# Tuning an antibody against a bacterial DUF503 protein

A glutamate projects from a strand of the target, a bacterial DUF503 domain-containing protein, and meets two serines and an arginine of the starting antibody Fv. Beside the strand runs a helix that mixes charged and hydrophobic side chains. Every structure and binding verdict here comes from computation, not from experimental measurement.

Target sequence: MAARVGLMTVELYIGGCRSLKEKRQVLHSLMTRLRNEFNLAIAEVDHHDKHQRACLAIACVGNRTEHVNRMLDIVLERLAVETRISLIESQIELL

Starting antibody: VH: EVTLKESGPALVKPTQTLTLTCTFSGFSLSSSLIGVGWIRQPPGKALEWLANIYMRDNKYYNPSLKNRLTISKDTSKNQVVLTMTNMDPVDTATYYCARFYLSIIDVWGQGTMVTVSS VL: DIQMTQSPSSLSASVGDRVTITCLASEDILTFLAWYQQKPGKAPKLLIYATSRLQSGVPSRFSGSGSGTDYTLTISSLQPEDFATYYCQQKDGNIFTFGGGTKVEIK

Predicted structure:
């Protein structure tokens, strides 16, 4: 049994956000919904001091590389249609 | 304004190689979220995706045609080139260049008609 | 590859009619389905993405719905400019597939 791990980092813009408190509420809601929708681990990993920027790290596991890639691609599509944030950039690394 | 324009021959003989160039403006391949690719449509028939290329030179091909297709880019010229080998009359189609944002094909070129006959 | 089966392949309708077009995927596509409109001699135009989100400038008479493998495009009151061919499309594993198309003709 072989385990495969994928790590995706995404850069987000949170338009109209005016405080770190508001940003944290937006991100907490987003990350909670993503954890409920997908079997993944997620954390904010950069831009903690910026109220309109965030970098999220998202990891998932599977038994094949193509499955891990597919799951992360689906999460990326899910982020692209989220209303309070905009995707700026993404990168996927298979470990 | 985002535009894409296809250029290449209107007529190709069977067995020849087709080379199509897409010249685009109003954007660049500067984000991993954006791709440029090709879709074709035989007269009176459905759309068929051919190939995409992205910023980091990652390339993806329709599995049924992968042995015949090559896609490349010249970022300094905002161009993407598709090469399709061993053309056959069934490959007669309108060929479109398009911008891909993840799963969405949001801007299409006007298309160029390519006829394959003797 | 995920197969997209679109039905009907053609239909005839009158101005003012409600038109429904269906798209069936061979596997769950998790609501990431787009609809395109194509008029004769023109390139396709994006109408709907993510199942139900209208592209900017698309009239509200167009709507999309569905989940899992079953998706629909509805035109609530057909207008003369809506006579066209409609395609659904999805992406899986960086492979894009389209439905076979539905031609909507004037009755």
């Amino acid at each position: 049994m072989a385990a495969r791990v994928g790590l995706m980092t995404v850069e987000l813009y949170i338009g109209g956000c005016r405080s770190l408190k508001e940003k944290r509420q937006v991100l907490h809601s987003l990350m909670t919904r993503l954890r409920n929708e997908f079997n993944l681990a997620i954390a904010e990993v950069d831009h903690h001091d910026k109220h309109q920027r965030a970098c999220l790290a998202i990891a998932c596991v599977g038994n094949r590389t193509e499955h891990v890639n597919r799951m992360l691609d689906i999460v990326l599509e899910r982020l692209a249609v989220e209303t309070r944030i905009s995707l700026i950039e993404s990168q996927i690394e298979l470990l | 304004e985002v535009t894409l324009k296809e250029s290449g021959p209107a007529l190709v003989k069977p067995t020849q190689t087709l080379t199509l160039t897409c010249t685009f403006s109003g954007f660049s391949l500067s984000s991993s979220l954006i791709g440029v690719g090709w879709i074709r449509q035989p007269p009176g028939k459905a759309l068929e995706w051919l190939a995409n290329i992205y910023m980091r030179d990652n390339k993806y091909y329709n599995p049924s045609l992968k042995n015949r297709l090559t896609i490349s880019k010249d970022t300094s010229k905002n161009q993407v080139v598709l090469t399709m080998t061993n053309m056959d009359p069934v490959d007669t189609a309108t060929y479109y260049c398009a911008r891909f944002y993840l799963s969405i094909i949001d801007v299409w070129g006007q298309g160029t008609m390519v006829t394959v006959s003797s | 590859d995920i197969q997209m089966t679109q039905s009907p392949s053609s239909l005839s309708a009158s101005v003012g009619d409600r038109v429904t077009i269906t798209c069936l995927a061979s596997e769950d596509i998790l609501t990431f389905l787009a609809w395109y409109q194509q008029k004769p001699g023109k390139a396709p135009k994006l109408l709907i993405y993510a199942t139900s989100r209208l592209q900017s400038g698309v009239p509200s008479r167009f709507s999309g719905s569905g989940s899992g493998t079953d998706y629909t495009l509805t035109i609530s009151s057909l207008q003369p400019e809506d006579f066209a061919t409609y395609y659904c499309q999805q992406k899986d594993g960086n492979i894009f597939t389209f439905g076979g198309g539905t031609k909507v003709e004037i009755k």

HC and LC mark the antibody's heavy and light chains, each numbered sequentially. Each candidate is compared with the parent sequence, the best design up to that point.

## LC Arg53Met

Q: Which label fits LC Arg53Met: beneficial, detrimental or neutral?

A: Detrimental, by prediction. In CDR-L2, the arginine rests against target Val81 and hydrogen-bonds to its backbone. The methionine candidate cannot be placed reliably on the target, so there are no new contacts to explain the loss. Arginine stays.

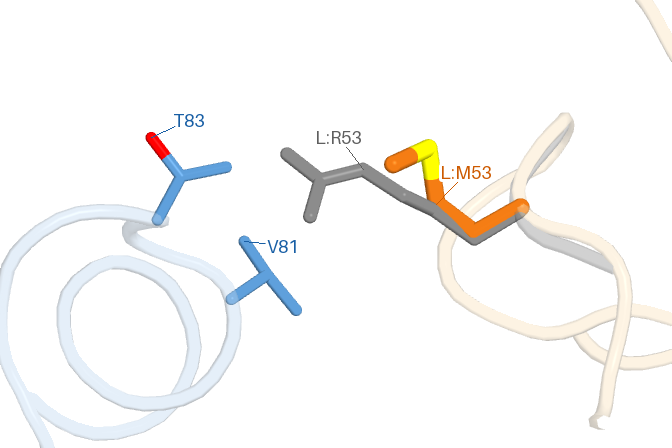
LC Arg53Met overlaid on the parent pose near target Val81 and Thr83, with the old side chain gray, the new one orange and target residues blue. These views use one predicted model apiece and draw its polar contacts as dashes; only those that persist from model to model count as bonds in the text.

## LC Leu30Tyr

Q: True or false: LC Leu30Tyr makes the antibody a weaker binder.

A: False; it is predicted to bind more strongly. Both residues touch target Ile74 from CDR-L1, so the contacts alone do not explain the gain, though a broad ring may cover that hydrophobic side chain better. Tyrosine enters the parent sequence.

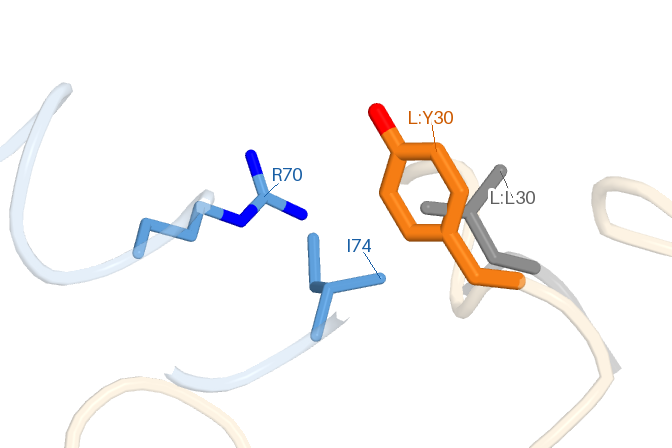
LC Leu30Tyr beside target Arg70 and Ile74.

## HC Leu33Asp

Q: In which direction does HC Leu33Asp push binding?

A: Sharply downward, in the model. This CDR-H1 leucine nestles against target Leu76 and Leu87, and with aspartate no dependable pose emerges. A short, charged side chain probably pays heavily for shedding water beside two leucines. The replacement is dropped.

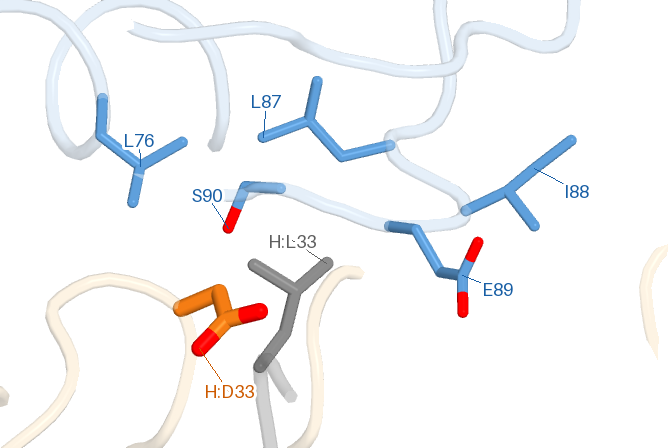
HC Leu33Asp with target Leu76, Leu87 and Glu89.

## HC Ser31Asn

Q: Could HC Ser31Asn weaken the interaction?

A: Yes, it is expected to weaken it greatly. In the parent sequence, this CDR-H1 serine hydrogen-bonds to target Glu89 and the backbone of target Ile88. The candidate's placement is uncertain, but a plausible reading is that a larger amide cannot reproduce the small hydroxyl's geometry. Serine is kept.

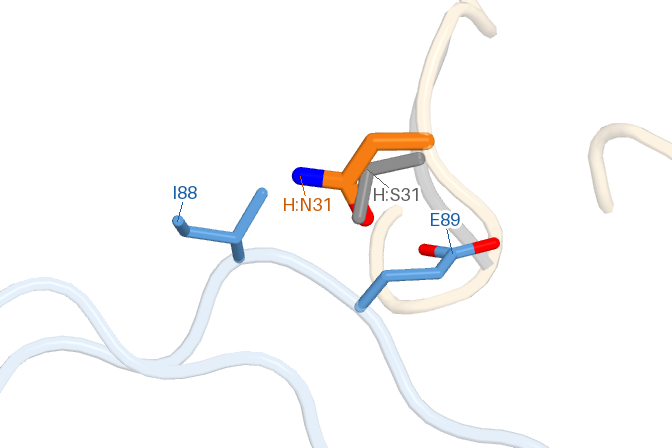
HC Ser31Asn overlaid on the parent pose beside target Ile88 and Glu89.

## LC Gly93Leu

Q: Would LC Gly93Leu disrupt binding?

A: No, it greatly enhances predicted binding. Glycine makes no lasting contact from CDR-L3, whereas leucine reaches Glu66, Asn69 and Arg70 on the target helix. Even polar residues have carbon stems, and covering these may supply the gain.

Target Arg70 loses a salt bridge with LC Glu27 and a hydrogen bond with the LC Asp28 backbone, but the trade appears worthwhile. This candidate becomes the parent sequence.

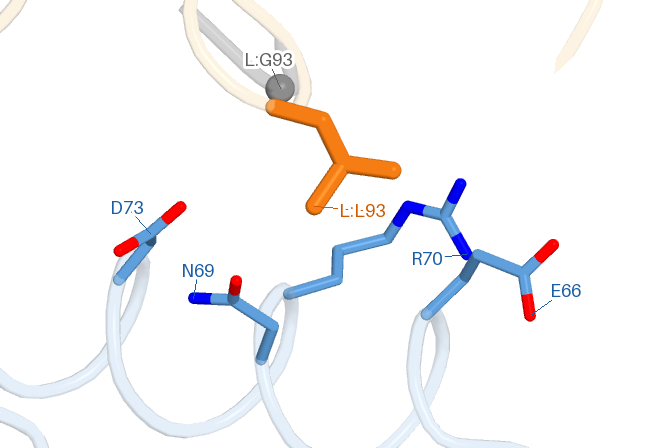
LC Gly93Leu with target Glu66, Asn69, Arg70 and Asp73.

## HC Ser31Glu/Arg56Tyr

Q: Is HC Ser31Glu/Arg56Tyr beneficial, detrimental or neutral?

A: It is computed to be detrimental. HC Glu31 loses the serine's hydrogen bond to target Glu89 and finds no stable partner. In CDR-H2, HC Tyr56 offers that target glutamate a hydrogen bond in place of a salt bridge, and the HC Ser32 backbone lets go of it.

Adding a negative charge and removing a positive one probably suits this acidic spot poorly, although the two effects cannot be separated. Neither replacement is retained.

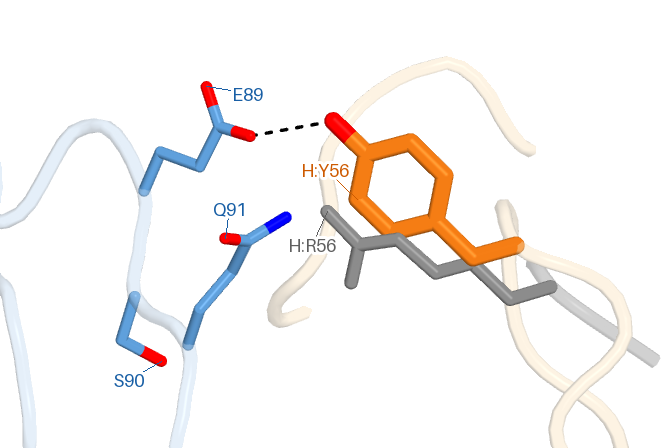
HC Arg56Tyr with target Glu89, Ser90 and Gln91.

## LC Arg53Lys

Q: True or false: LC Arg53Lys weakens binding.

A: False; predicted binding barely shifts. Lysine still lies against target Val81 but lacks arginine's hydrogen bond to its backbone, while HC Leu33 picks up target Ile88. That hydrogen bond therefore looks dispensable. With no clear gain, the parent sequence stands.

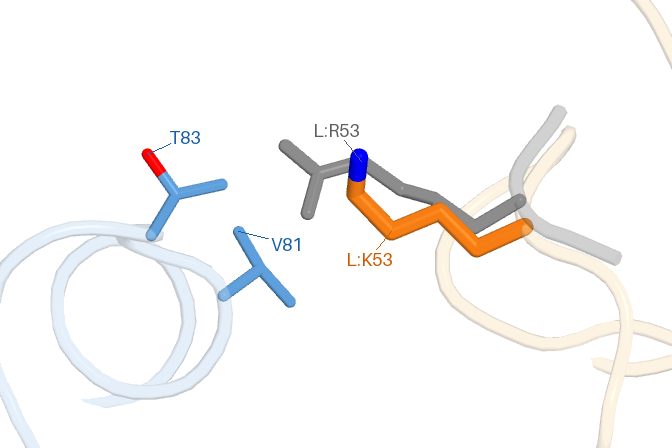
LC Arg53Lys near target Val81 and Thr83.

## HC Leu33Phe

Q: Which way does HC Leu33Phe move binding?

A: Downward, according to the prediction. Phenylalanine keeps target Leu87 and Glu89 but exchanges target Leu76 for Ile88, and HC Ser31 loses its hydrogen bond to target Glu89. The ring is suitably hydrophobic, yet its bulk may unsettle the loop. Leucine remains.

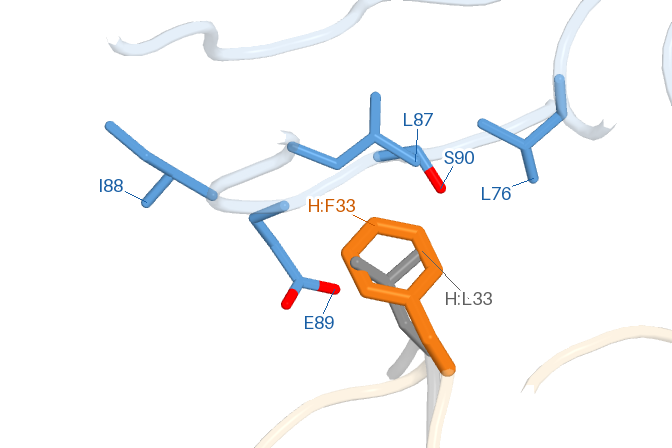
HC Leu33Phe among target Leu76, Leu87, Ile88 and Glu89.

## HC Ser103Glu

Q: Could HC Ser103Glu loosen the hold on the target?

A: Yes, and the predicted loss is large. This CDR-H3 serine hydrogen-bonds to target Glu77 through both its backbone and its hydroxyl. The candidate yields no trustworthy pose, plausibly because glutamate removes a hydrogen-bond donor and sets two negative charges side by side. It is set aside.

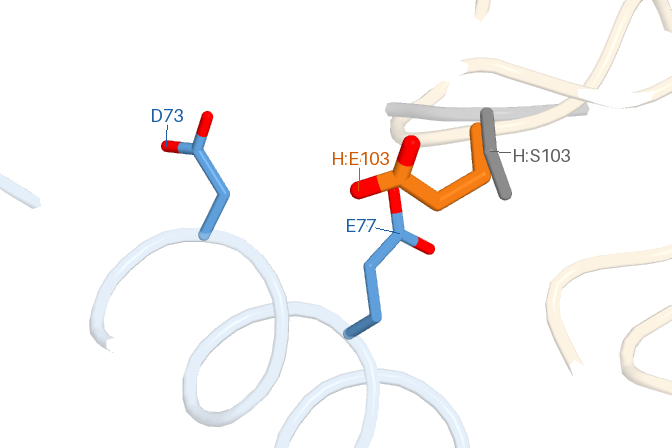
HC Ser103Glu overlaid on the parent pose near target Asp73 and Glu77.

## HC Leu33Ile/LC Tyr30Val

Q: Would HC Leu33Ile/LC Tyr30Val disrupt binding?

A: Yes, modelled binding is severely disrupted. Of the leucine's target partners, Leu76, Leu87 and Glu89, HC Ile33 keeps only Leu87. LC Val30 still touches target Ile74 but loses the hydrogen bond that the tyrosine's backbone makes to target Arg78 in the current parent sequence. The antibody shifts, and HC Ser31 parts from target Glu89.

Both new side chains branch close to the backbone and may fit poorly, but neither can be blamed alone. Both are discarded.

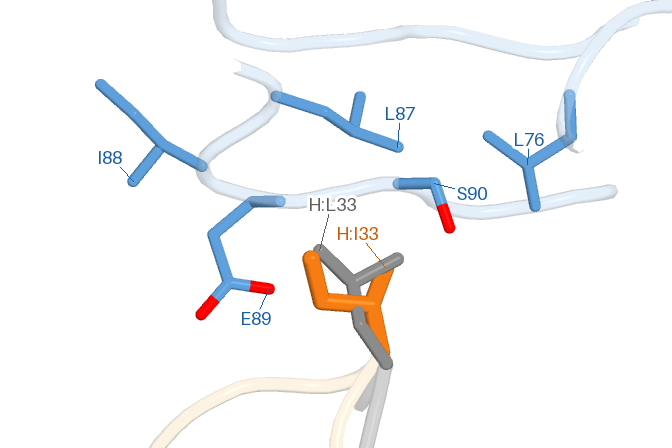
HC Leu33Ile with target Leu76, Leu87 and Glu89.

## LC Leu93Phe

Q: Choose a label for LC Leu93Phe: beneficial, detrimental or neutral?

A: Detrimental is the prediction. On the target, phenylalanine keeps Arg70 and reaches His67 but gives up Glu66 and Asn69. A new contact between LC Ala50 and target Val81 does not compensate. Leucine seems to follow this helical surface better than a rigid ring does, and it stays.

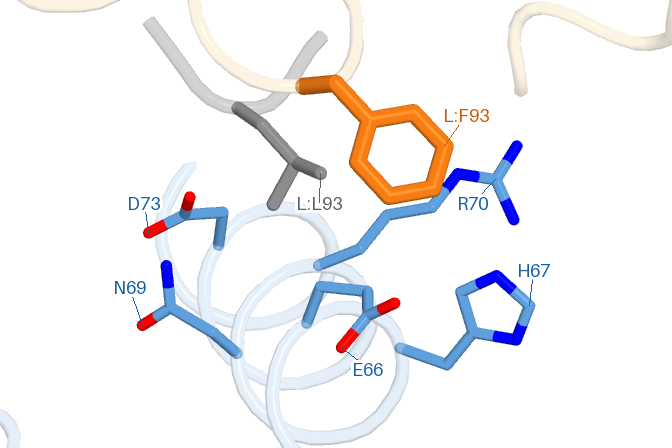
LC Leu93Phe with target Glu66, His67, Asn69 and Arg70.

## LC Tyr30Glu

Q: True or false: LC Tyr30Glu produces a weaker binder.

A: True; it is predicted to be far weaker. The antibody changes position, and this residue leaves target Ile74 and Arg78 for packing and hydrogen bonds along target Lys50 through Arg53. Meanwhile, HC Ser31 and HC Arg56 lose target Glu89, and LC Leu93 loses target Asn69.

A carboxylate probably sits badly against isoleucine, and new bonds need not help when established ones break. Tyrosine is kept.

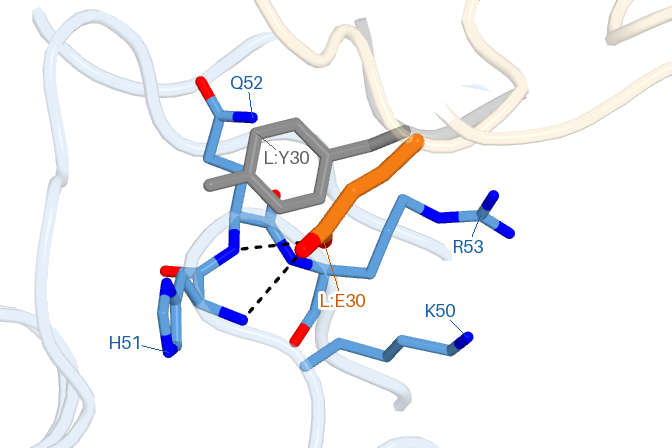
LC Tyr30Glu near target Lys50, His51, Gln52 and Arg53, with the parent antibody overlaid on the new pose.

## HC Ser32Asn/LC Asn94Gly

Q: In which direction does HC Ser32Asn/LC Asn94Gly push binding?

A: Upward, as computed. In CDR-H1, HC Asn32 keeps the backbone hydrogen bond to target Glu89 but drops the serine's side-chain bonds to target Glu89 and Ser90. HC Arg56 gains contact with target Gln91. LC position 94, in CDR-L3, has no consistent target partner before or after.

These contacts do not clearly explain the gain. Glycine might relax its loop, but neither replacement is tested alone. Both join the parent sequence.

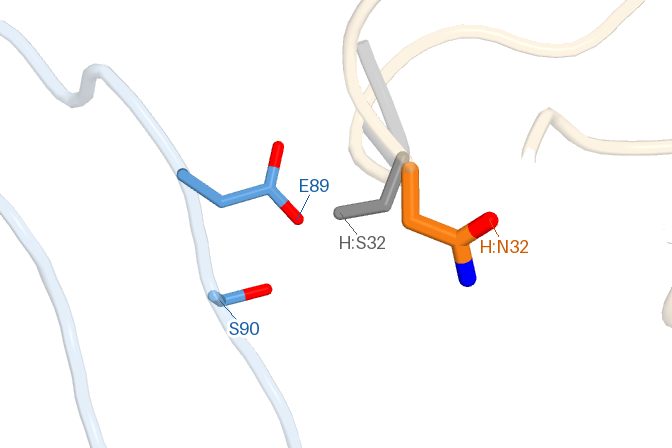
HC Ser32Asn beside target Glu89 and Ser90.

## LC Arg53Tyr

Q: Could LC Arg53Tyr weaken the interaction?

A: Unlikely; binding is expected to stay similar. Tyrosine leans on target Val81 without arginine's hydrogen bond, and LC Phe32 gains target Ile74. Positive charge thus seems optional too. Arginine, lysine and tyrosine all pair a packing surface with a polar tip, which may distinguish them from methionine. The parent sequence keeps arginine.

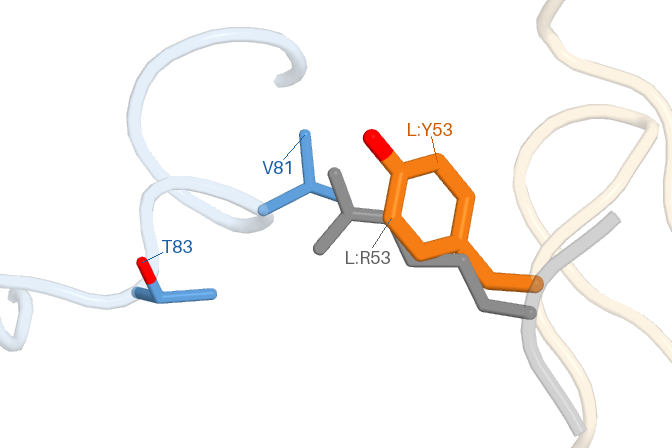
LC Arg53Tyr near target Val81 and Thr83.

## HC Leu33Glu

Q: Would HC Leu33Glu disrupt binding?

A: Yes, predicted binding falls. Glutamate preserves the contacts with target Leu87 and Glu89 and adds hydrogen bonds to the backbone and side chain of target Ser90. However, HC Ser31 and HC Asn32 both lose their bonds to target Glu89, perhaps because the acids repel each other. Leucine is retained.

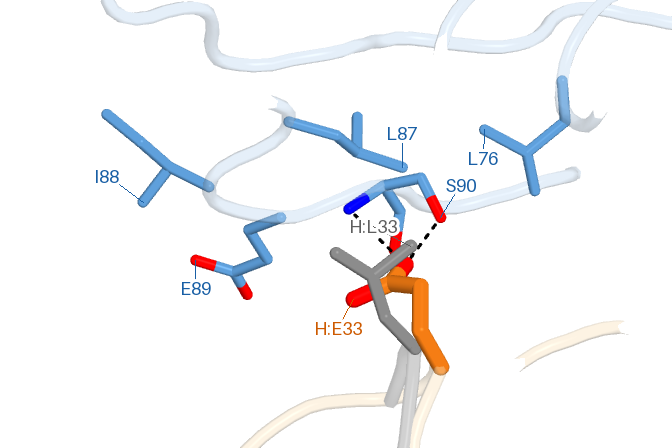
HC Leu33Glu with target Leu87, Glu89 and Ser90.

## The resulting antibody

The best design carries HC Ser32Asn and LC Leu30Tyr/Gly93Leu/Asn94Gly. It is predicted to bind far better than the starting antibody, with a confidently modelled interface.

Final sequence: VH: EVTLKESGPALVKPTQTLTLTCTFSGFSLSSNLIGVGWIRQPPGKALEWLANIYMRDNKYYNPSLKNRLTISKDTSKNQVVLTMTNMDPVDTATYYCARFYLSIIDVWGQGTMVTVSS VL: DIQMTQSPSSLSASVGDRVTITCLASEDIYTFLAWYQQKPGKAPKLLIYATSRLQSGVPSRFSGSGSGTDYTLTISSLQPEDFATYYCQQKDLGIFTFGGGTKVEIK

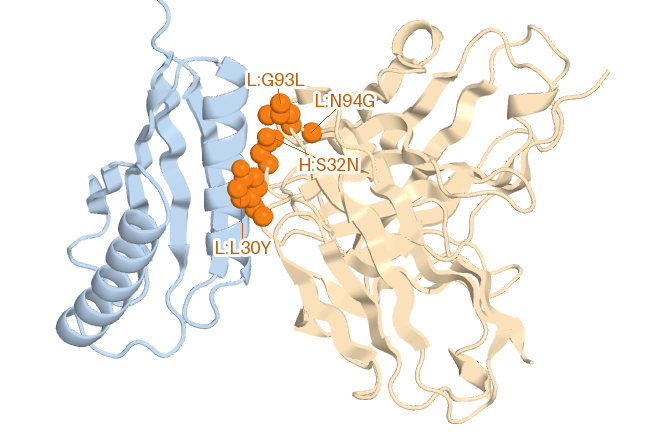
The final complex, with the target pale blue, the antibody pale orange and the side chains that differ from the start as orange spheres.

## What this target wants

The predictions favor hydrogen-bond donors around two target glutamates. Target Glu89 takes the small hydroxyl of HC Ser31, the backbone of HC Asn32 and the positive charge of HC Arg56, while target Glu77 takes HC Ser103. Farther along the helix, LC Asp92 pairs with target Arg70.

Around these polar anchors, they favor well-fitted hydrophobic packing: leucine at HC 33 against target Leu87, leucine at LC 93 across target Glu66, Asn69 and Arg70, and tyrosine at LC 30 over target Ile74. HC Leu102 and LC Phe32 also cover the helix, though neither is varied. Beside target Val81, LC 53 accepts arginine, lysine or tyrosine.

The predictions argue against acids at HC 33, HC 103 and LC 30, a larger side chain at HC 31, methionine at LC 53, and phenylalanine in place of leucine at HC 33 or LC 93.